# Mutating a minibinder against a ClbS/DfsB family protein

The target was a ClbS/DfsB family four-helix bundle protein: MKAMARPRTKAELLDAASAQYRKLEQLVASMGAPMQEATFSFTGDRKHVEPHWRRDRDLRDVLAHLHSWQRMLVDWVSANRAGSPRPFLPDGYHWRTTPALNQRIWAEYQDMSLERVSAMLAESHADVLALIEGFSDEELFTKAYFSWTGTTSLGSYCVSATSSHYDWALKKLRVHMAMA

The starting minibinder was: MSEEELEDEAFDEFFKELLEDASELEDEIREVYEEEGEDEEDLYYQLFQDATPVMEKIFQKWKKKR

Folding the sequences together gives this model.
Amino acid sequence: MKAMARPRTKAELLDAASAQYRKLEQLVASMGAPMQEATFSFTGDRKHVEPHWRRDRDLRDVLAHLHSWQRMLVDWVSANRAGSPRPFLPDGYHWRTTPALNQRIWAEYQDMSLERVSAMLAESHADVLALIEGFSDEELFTKAYFSWTGTTSLGSYCVSATSSHYDWALKKLRVHMAMA
Amino acid sequence: MSEEELEDEAFDEFFKELLEDASELEDEIREVYEEEGEDEEDLYYQLFQDATPVMEKIFQKWKKKR
Repeated sequence: MKAMARPRTKAELLDAASAQYRKLEQLVASMGAPMQEATFSFTGDRKHVEPHWRRDRDLRDVLAHLHSWQRMLVDWVSANRAGSPRPFLPDGYHWRTTPALNQRIWAEYQDMSLERVSAMLAESHADVLALIEGFSDEELFTKAYFSWTGTTSLGSYCVSATSSHYDWALKKLRVHMAMA
Repeated sequence: MSEEELEDEAFDEFFKELLEDASELEDEIREVYEEEGEDEEDLYYQLFQDATPVMEKIFQKWKKKR
């Protein structure tokens, strides 16, 4: 919040999404293959007790989480723009119950390789950028411009699915590297 | 509507406000972080992650303000 200016324009959003994704790519590339495949050691750290520290066991799980939320965003926007209105979260979930949703998402990717999930993230990242490009600055950053975003701007969802989420991943992966 | 359902819906509204612009909640956020000794950057990174005990405490303060 205080350390990072939240994007407030289309240009800022695109710049932040691209810059933070590049930082994520660079961090992953710097690890080398053994570190990329290594299991996290967060369970011995009392400071890192929130559900996502316990859920994610390796790099693949982090990237799958990023990808899945980007897919949710793209599918949600596409459905509402096509006249098939629906809420952002899947049926049966509230924001208060997202730990359960995230555990379900985690389970869906356990049979996928890091290489496969990395490619899926690259694709969903590009899809989100293309989605953003298709909207005006006003459409993205006017609060409640679309009825299906409620009291929130579409741009805020896009920030959370890209630069903000990449910052989360970067922080987690830097902790992993420091503990290795 | 049950009390729990009302609470979940109120949390959804709180979360949408936090997602849009956490600066409107700065006092509530600061108060909780001072009480808990938590790093406020962790809240920023938790949007789209998990609802957490810290978010729950901020939510309770948000409810009283409203």

Every structure and outcome here was computed, and none was confirmed by experiment.

## Aspartate 8 to serine

Put simply, mutating aspartate 8 to serine left the binder predicted to stick about as tightly as before. In the binder's first helix, Asp8 had rested against the target's His94 and formed a salt bridge with its Arg96. Serine kept only the His94 contact, suggesting that this salt bridge was dispensable. The starting design remained the incumbent.

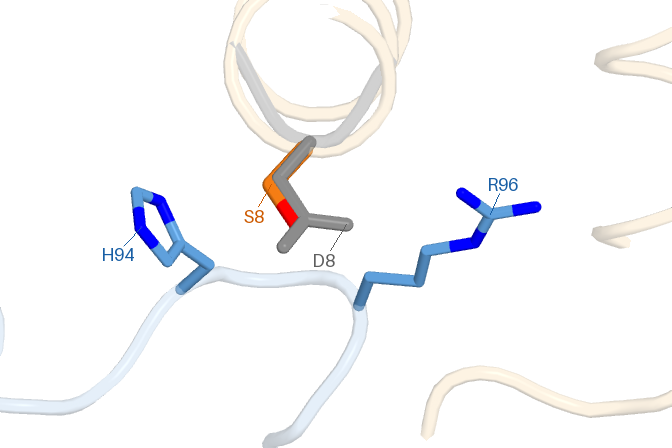
Aspartate 8 to serine, with the old side chain in gray, the new one in orange and the target's His94 and Arg96 in blue. Each close-up shows one of several predicted models, with close polar atoms joined by dashes; the text goes by what most predictions agree on, which may be fewer bonds.

## Phenylalanine 11 to alanine

In terms of predicted binding, phenylalanine 11 to alanine was a large step backward. The binder's Phe11 had reached from the first helix to lie against target Trp95 and Arg96. With alanine, the binder could not be placed confidently, probably because a methyl group could not cover the surface that the ring had.

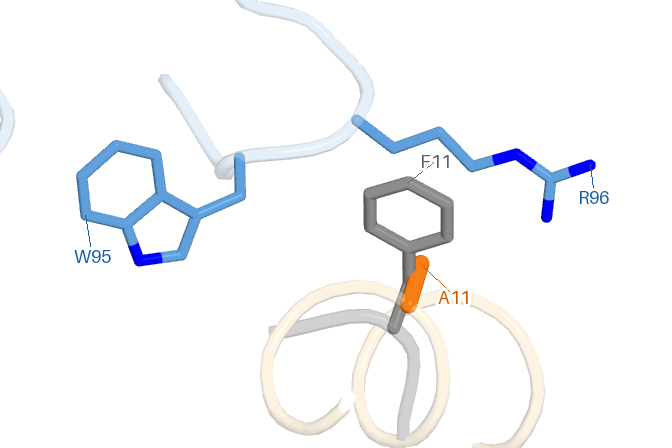
Phenylalanine 11 to alanine, beside target Trp95 and Arg96.

## Alanine 51 to isoleucine

The model said alanine 51 to isoleucine strengthened the interface, and this candidate became the incumbent. In the loop between the binder's third and fourth helices, Ala51 had touched target Arg96 and made a backbone hydrogen bond to target Thr98. Isoleucine kept only the Arg96 contact.

Nearby, binder Tyr44, Phe48 and Gln49 gained contacts with target Arg6, Asn102 and His52, respectively, while some others disappeared. The bulkier side chain may have seated the loop more favorably.

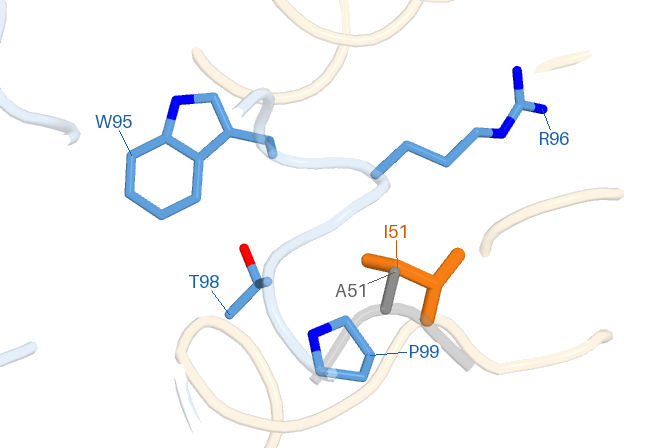
Alanine 51 to isoleucine, with target Trp95, Arg96, Thr98 and Pro99.

## Phenylalanine 15 to leucine

For the phenylalanine 15 to leucine candidate, binding was expected to be far weaker than the incumbent's. The binder's Phe15, one helical turn beyond Phe11, had also leaned on target Trp95. Leucine yielded no reliable binding arrangement. Since it is hydrophobic too, the flat shape of the ring probably mattered.

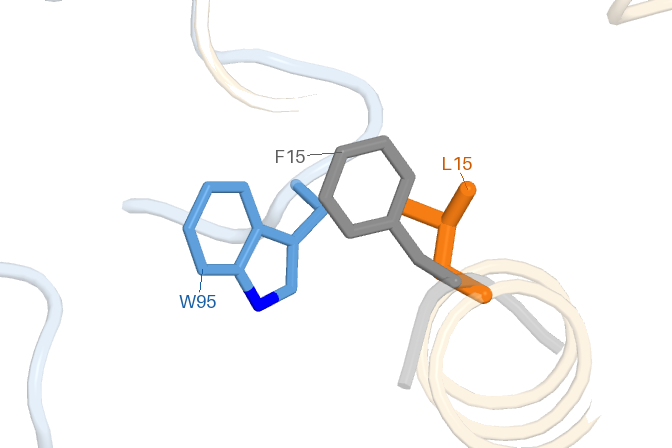
Phenylalanine 15 to leucine, next to target Trp95.

## Aspartate 50 to lysine

In this model, aspartate 50 to lysine appeared to leave the binder much worse at binding. Its loop residue Asp50 had nestled against the target's Pro51 and His52, hydrogen bonding to the latter's backbone. With lysine, the binder's placement became uncertain. A long, positive side chain plausibly suited neither that snug site nor the nearby target Arg55.

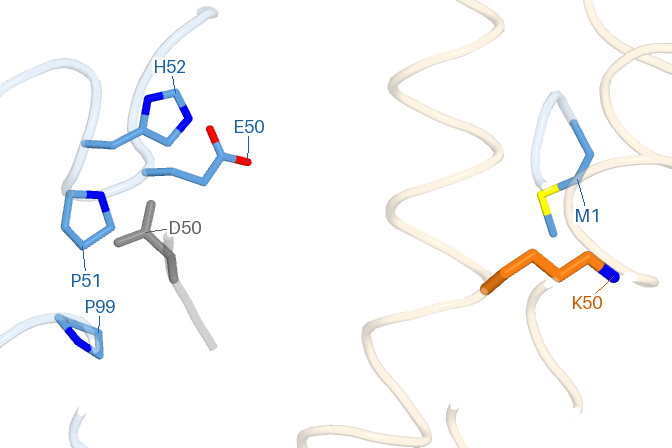
Aspartate 50 to lysine, overlaid on the earlier design's pose, with target Glu50, Pro51, His52 and Pro99.

## Glutamate 56 to aspartate

The predicted affinity of the glutamate 56 to aspartate candidate probably sank below the incumbent's. Both side chains formed a salt bridge from the binder's fourth helix to target Arg96, so the contacts did not explain the drop. Aspartate, one carbon shorter, may have reached its partner less comfortably.

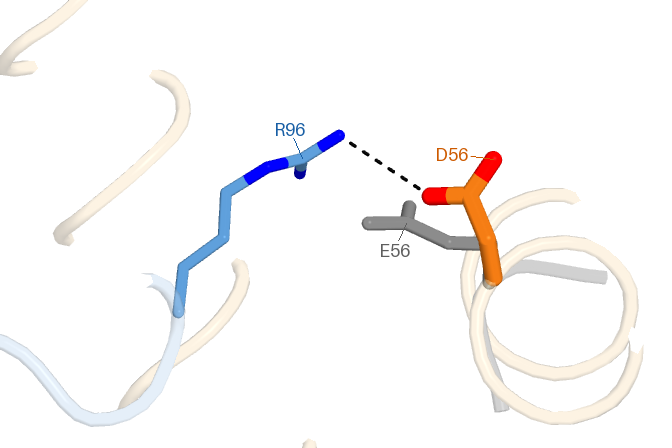
Glutamate 56 to aspartate, with target Arg96.

## Glutamine 49 to aspartate

Put simply, glutamine 49 to aspartate was predicted to make the binder stick less tightly. From the binder's loop, Gln49 had hydrogen bonded to the target's Arg55, His65 and His165 while fitting against its His52, His65 and Trp168.

Aspartate made a salt bridge with Arg55 and added a hydrogen bond to Trp168, but lost the close packing with His65. Binder Tyr44 also parted from target Arg6. The longer, neutral amide seemed to suit this pocket better than a charge did.

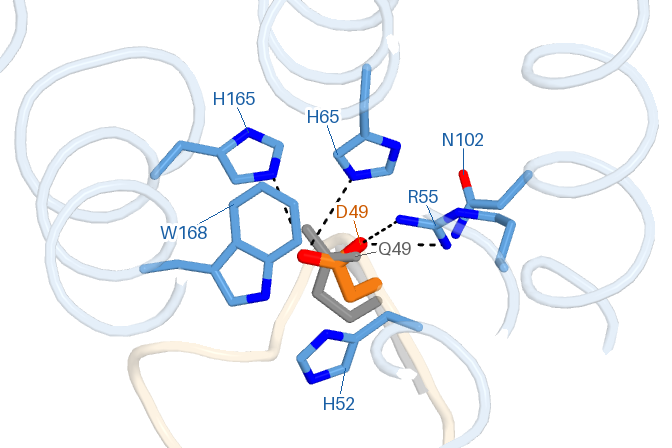
Glutamine 49 to aspartate, among target His52, Arg55, His65, His165 and Trp168.

## Phenylalanine 15 to histidine

In terms of modelled binding, phenylalanine 15 to histidine was a step backward from the incumbent. Histidine still met target Trp95, though amid other shifts the backbone of binder Lys16 lost its hydrogen bond to target Thr152. The penalty was milder than with leucine, suggesting that a smaller, more polar ring could partly stand in for phenylalanine.

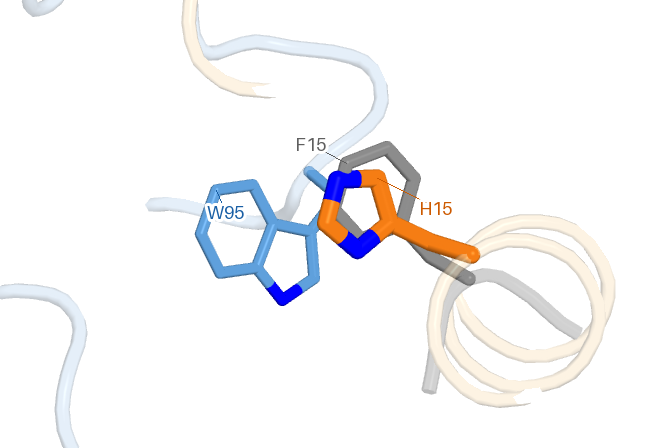
Phenylalanine 15 to histidine, beside target Trp95.

## Aspartate 21 to tyrosine

The model said aspartate 21 to tyrosine greatly weakened the interface. In the loop after the binder's first helix, Asp21 had formed a salt bridge with target Arg8. Tyrosine left no dependable picture of the complex. The lost charge, the added bulk or both could have been responsible.

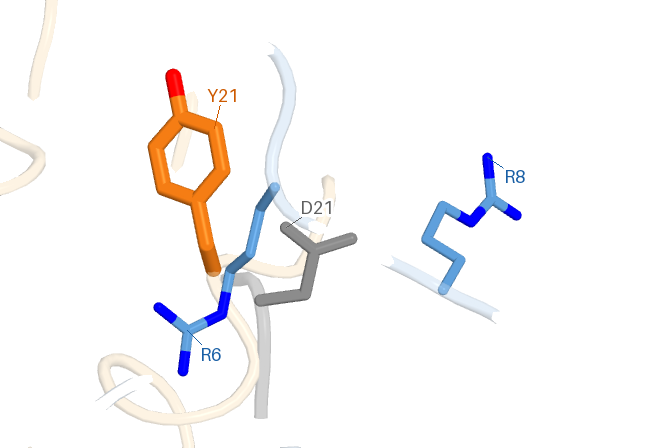
Aspartate 21 to tyrosine, near target Arg6 and Arg8.

## Tyrosine 45 to serine

For the tyrosine 45 to serine candidate, binding was expected to be stronger than the incumbent's, and the mutation was carried forward alongside Ile51. Both side chains sat on the binder's third helix against target Asp167 and Trp168. The unchanged contacts offered no explanation, although a small residue may have fitted there more easily.

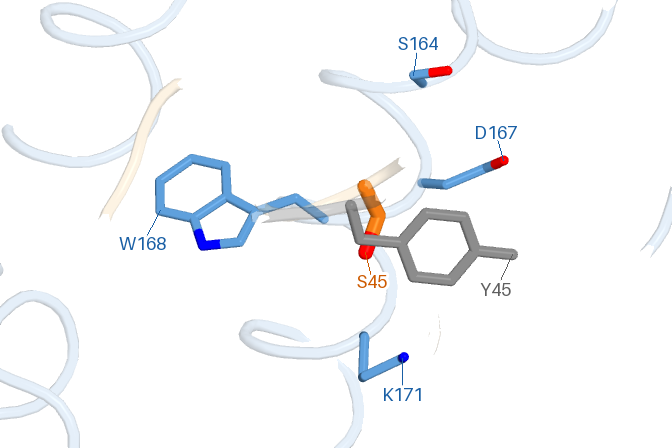
Tyrosine 45 to serine, with target Ser164, Asp167, Trp168 and Lys171.

## Phenylalanine 11 to tyrosine

In this model, phenylalanine 11 to tyrosine appeared to leave the binder better at binding, so it too was kept. Tyrosine preserved the ring against target Trp95 and Arg96, with no new hydrogen bond evident for its hydroxyl.

Elsewhere, binder Leu19 met target Ser156 and binder Phe48 met target Phe88 and Tyr157, while the binder's loop lost backbone hydrogen bonds to target Asn102. The benefit may have come from this wider repacking.

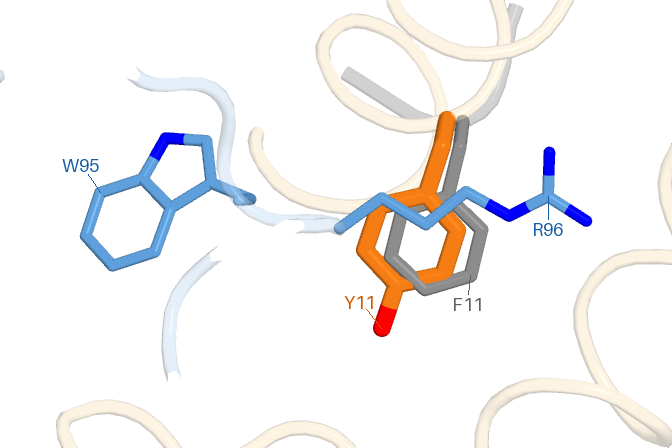
Phenylalanine 11 to tyrosine, beside target Trp95 and Arg96.

## Glutamate 40 to proline

The computed affinity of the glutamate 40 to proline candidate probably rose above the incumbent's, and it took the lead. Binder Glu40 had only grazed target Lys2, and proline merely brushed target Met4.

Proline often suits the beginning of a helix, so it may have steadied the binder's third helix. Among other shifts, binder Phe48 and Asp50 gained contacts with target Asn102, and binder Ile51 reached target Glu50.

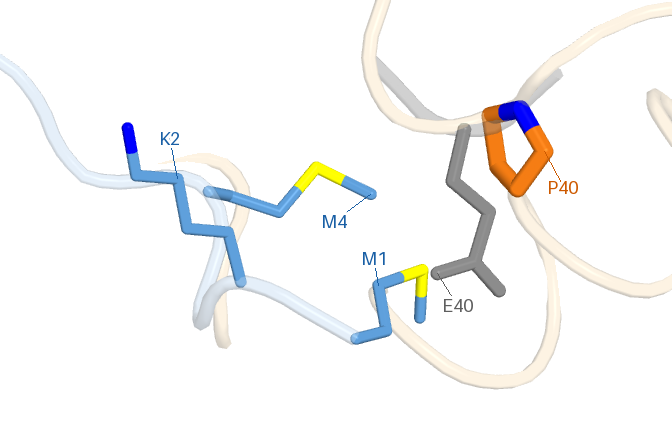
Glutamate 40 to proline, near target Met1, Lys2 and Met4.

## Threonine 52 to serine

Put simply, threonine 52 to serine left the binder's predicted grip about the same, and the incumbent stayed. In the binder's fourth helix, Thr52 had only skimmed target Pro99. Serine made similarly faint contact with target Glu50 and Pro99, so threonine's extra methyl group apparently contributed little.

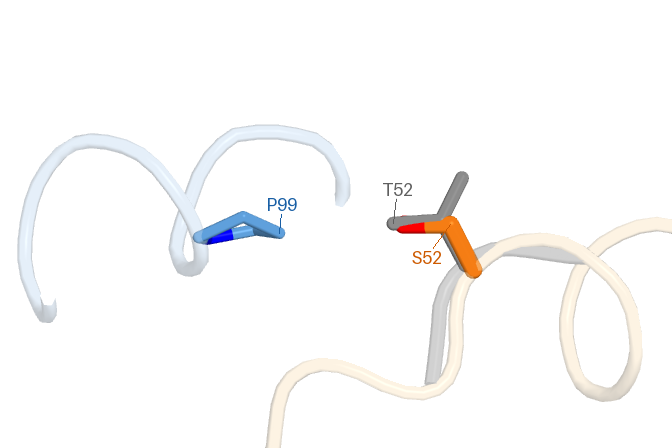
Threonine 52 to serine, with target Pro99.

## Lysine 16 to glutamine

In terms of predicted binding, lysine 16 to glutamine was neither a gain nor a loss, and it was not adopted. Lys16, in the binder's first helix, had hydrogen bonded through its backbone to target Thr152. Glutamine retained that bond and added hydrogen bonds to target Thr151, which perhaps only replaced similar bonds to water.

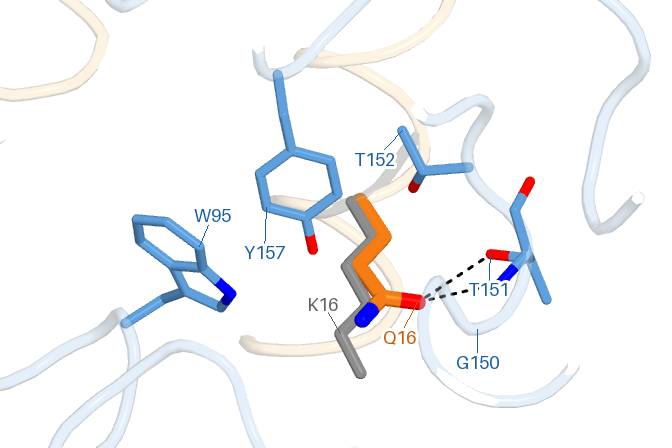
Lysine 16 to glutamine, with target Trp95, Gly150, Thr151, Thr152 and Tyr157.

## Lysine 16 to alanine

The model said lysine 16 to alanine left the interface about as strong, and the incumbent again stayed. The hydrogen bond to target Thr152 survived the removal of most of the side chain. Together with the glutamine result, this suggested that the position worked mainly through its backbone.

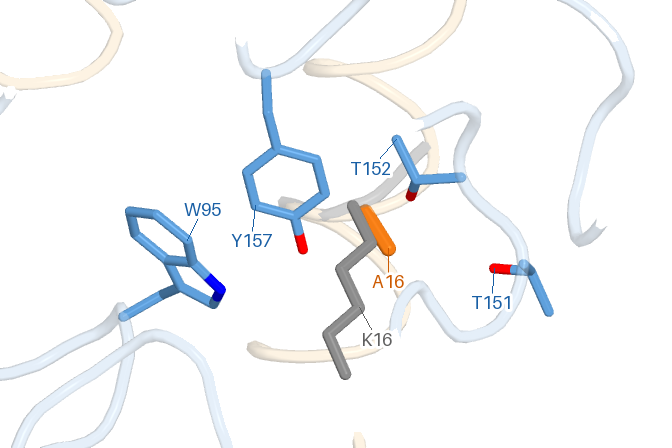
Lysine 16 to alanine, with target Trp95, Thr151, Thr152 and Tyr157.

## Leucine 19 to proline

For the leucine 19 to proline candidate, binding was expected to be far weaker than the incumbent's. Late in the binder's first helix, Leu19 had pressed against the target's Thr152 and Tyr157 and made a backbone hydrogen bond to its Arg6.

Proline held no consistent contact. The binder shifted, its Lys16 and Glu20 lost contacts with target Thr152, and its Glu7 lost a salt bridge to target Arg96. Lacking a backbone amide hydrogen, proline probably disrupted the helix as well as the packing.

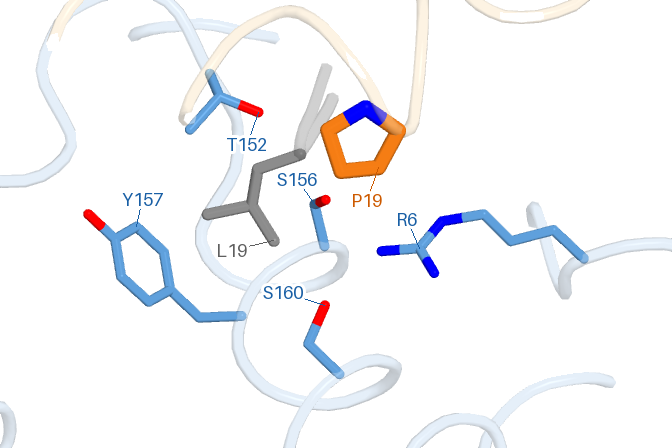
Leucine 19 to proline, among target Arg6, Thr152, Ser156, Tyr157 and Ser160.

## Tyrosine 11 to glutamine

In this model, tyrosine 11 to glutamine appeared to leave the binder much worse at binding. Glutamine still touched target Arg96 but gave up target Trp95. Farther along, binder Lys16 and Glu20 lost hydrogen bonds to target Thr152 and Ser156, respectively. As with alanine, removing the aromatic ring seemed to deprive the first helix of an anchor.

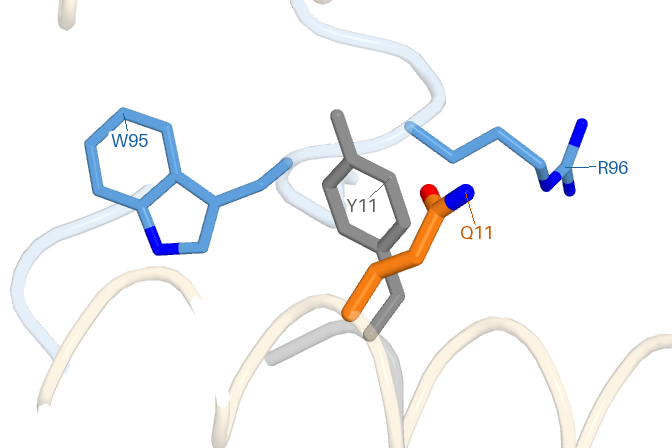
Tyrosine 11 to glutamine, beside target Trp95 and Arg96.

## Leucine 19 to methionine

The predicted affinity of the leucine 19 to methionine candidate probably stayed level with the incumbent's, so leucine remained. Methionine kept the packing against the target's Thr152 and Tyr157 and reached its Trp95, but lost the backbone bond to its Arg6. Unlike proline, another hydrophobic, helix-friendly residue seemed to serve equally well.

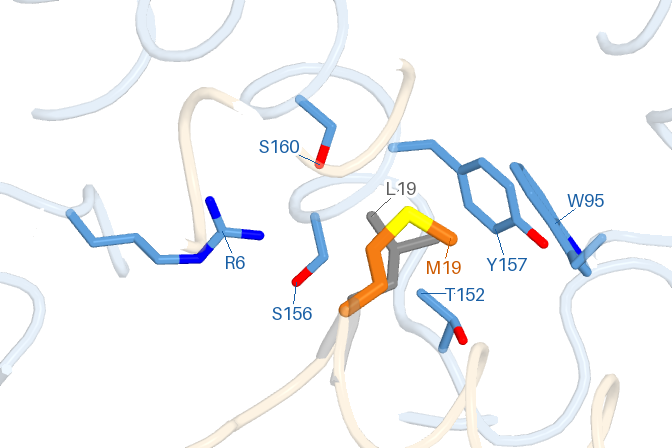
Leucine 19 to methionine, among target Arg6, Trp95, Thr152 and Tyr157.

## The final design

The best design combined four mutations: alanine 51 to isoleucine, tyrosine 45 to serine, phenylalanine 11 to tyrosine and glutamate 40 to proline. It was predicted to bind far better than the start, with a confidently modelled interface.

Its sequence was: MSEEELEDEAYDEFFKELLEDASELEDEIREVYEEEGEDPEDLYSQLFQDITPVMEKIFQKWKKKR

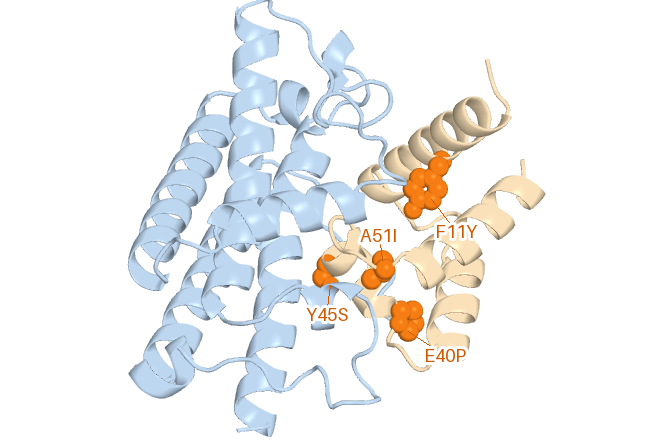
The final complex, with the target in pale blue, the binder in pale orange and side chains that differ from the start as orange spheres.

## What this target wants from a binder

The predictions favored aromatic rings at binder positions 11 and 15, facing target Trp95, with tyrosine at 11 and phenylalanine at 15 the best of those tried. Position 19 took leucine or methionine against target Thr152 and Tyr157.

Among the binder's polar residues, they favored glutamine at 49 in the target's histidine-lined pocket, aspartate at 50 near target Pro51 and Arg55, aspartate at 21 near target Arg8, and glutamate at 56 to reach target Arg96. Isoleucine at binder position 51, serine at 45 and proline at 40 each helped, possibly by adjusting the fit, while positions 8, 16 and 52 tolerated the substitutions tried.

The predictions argued against stripping the binder's rings at 11 or 15, putting proline at 19, shortening 49 or 56 to aspartate, reversing the charge at 50, or placing a bulky, neutral tyrosine at 21.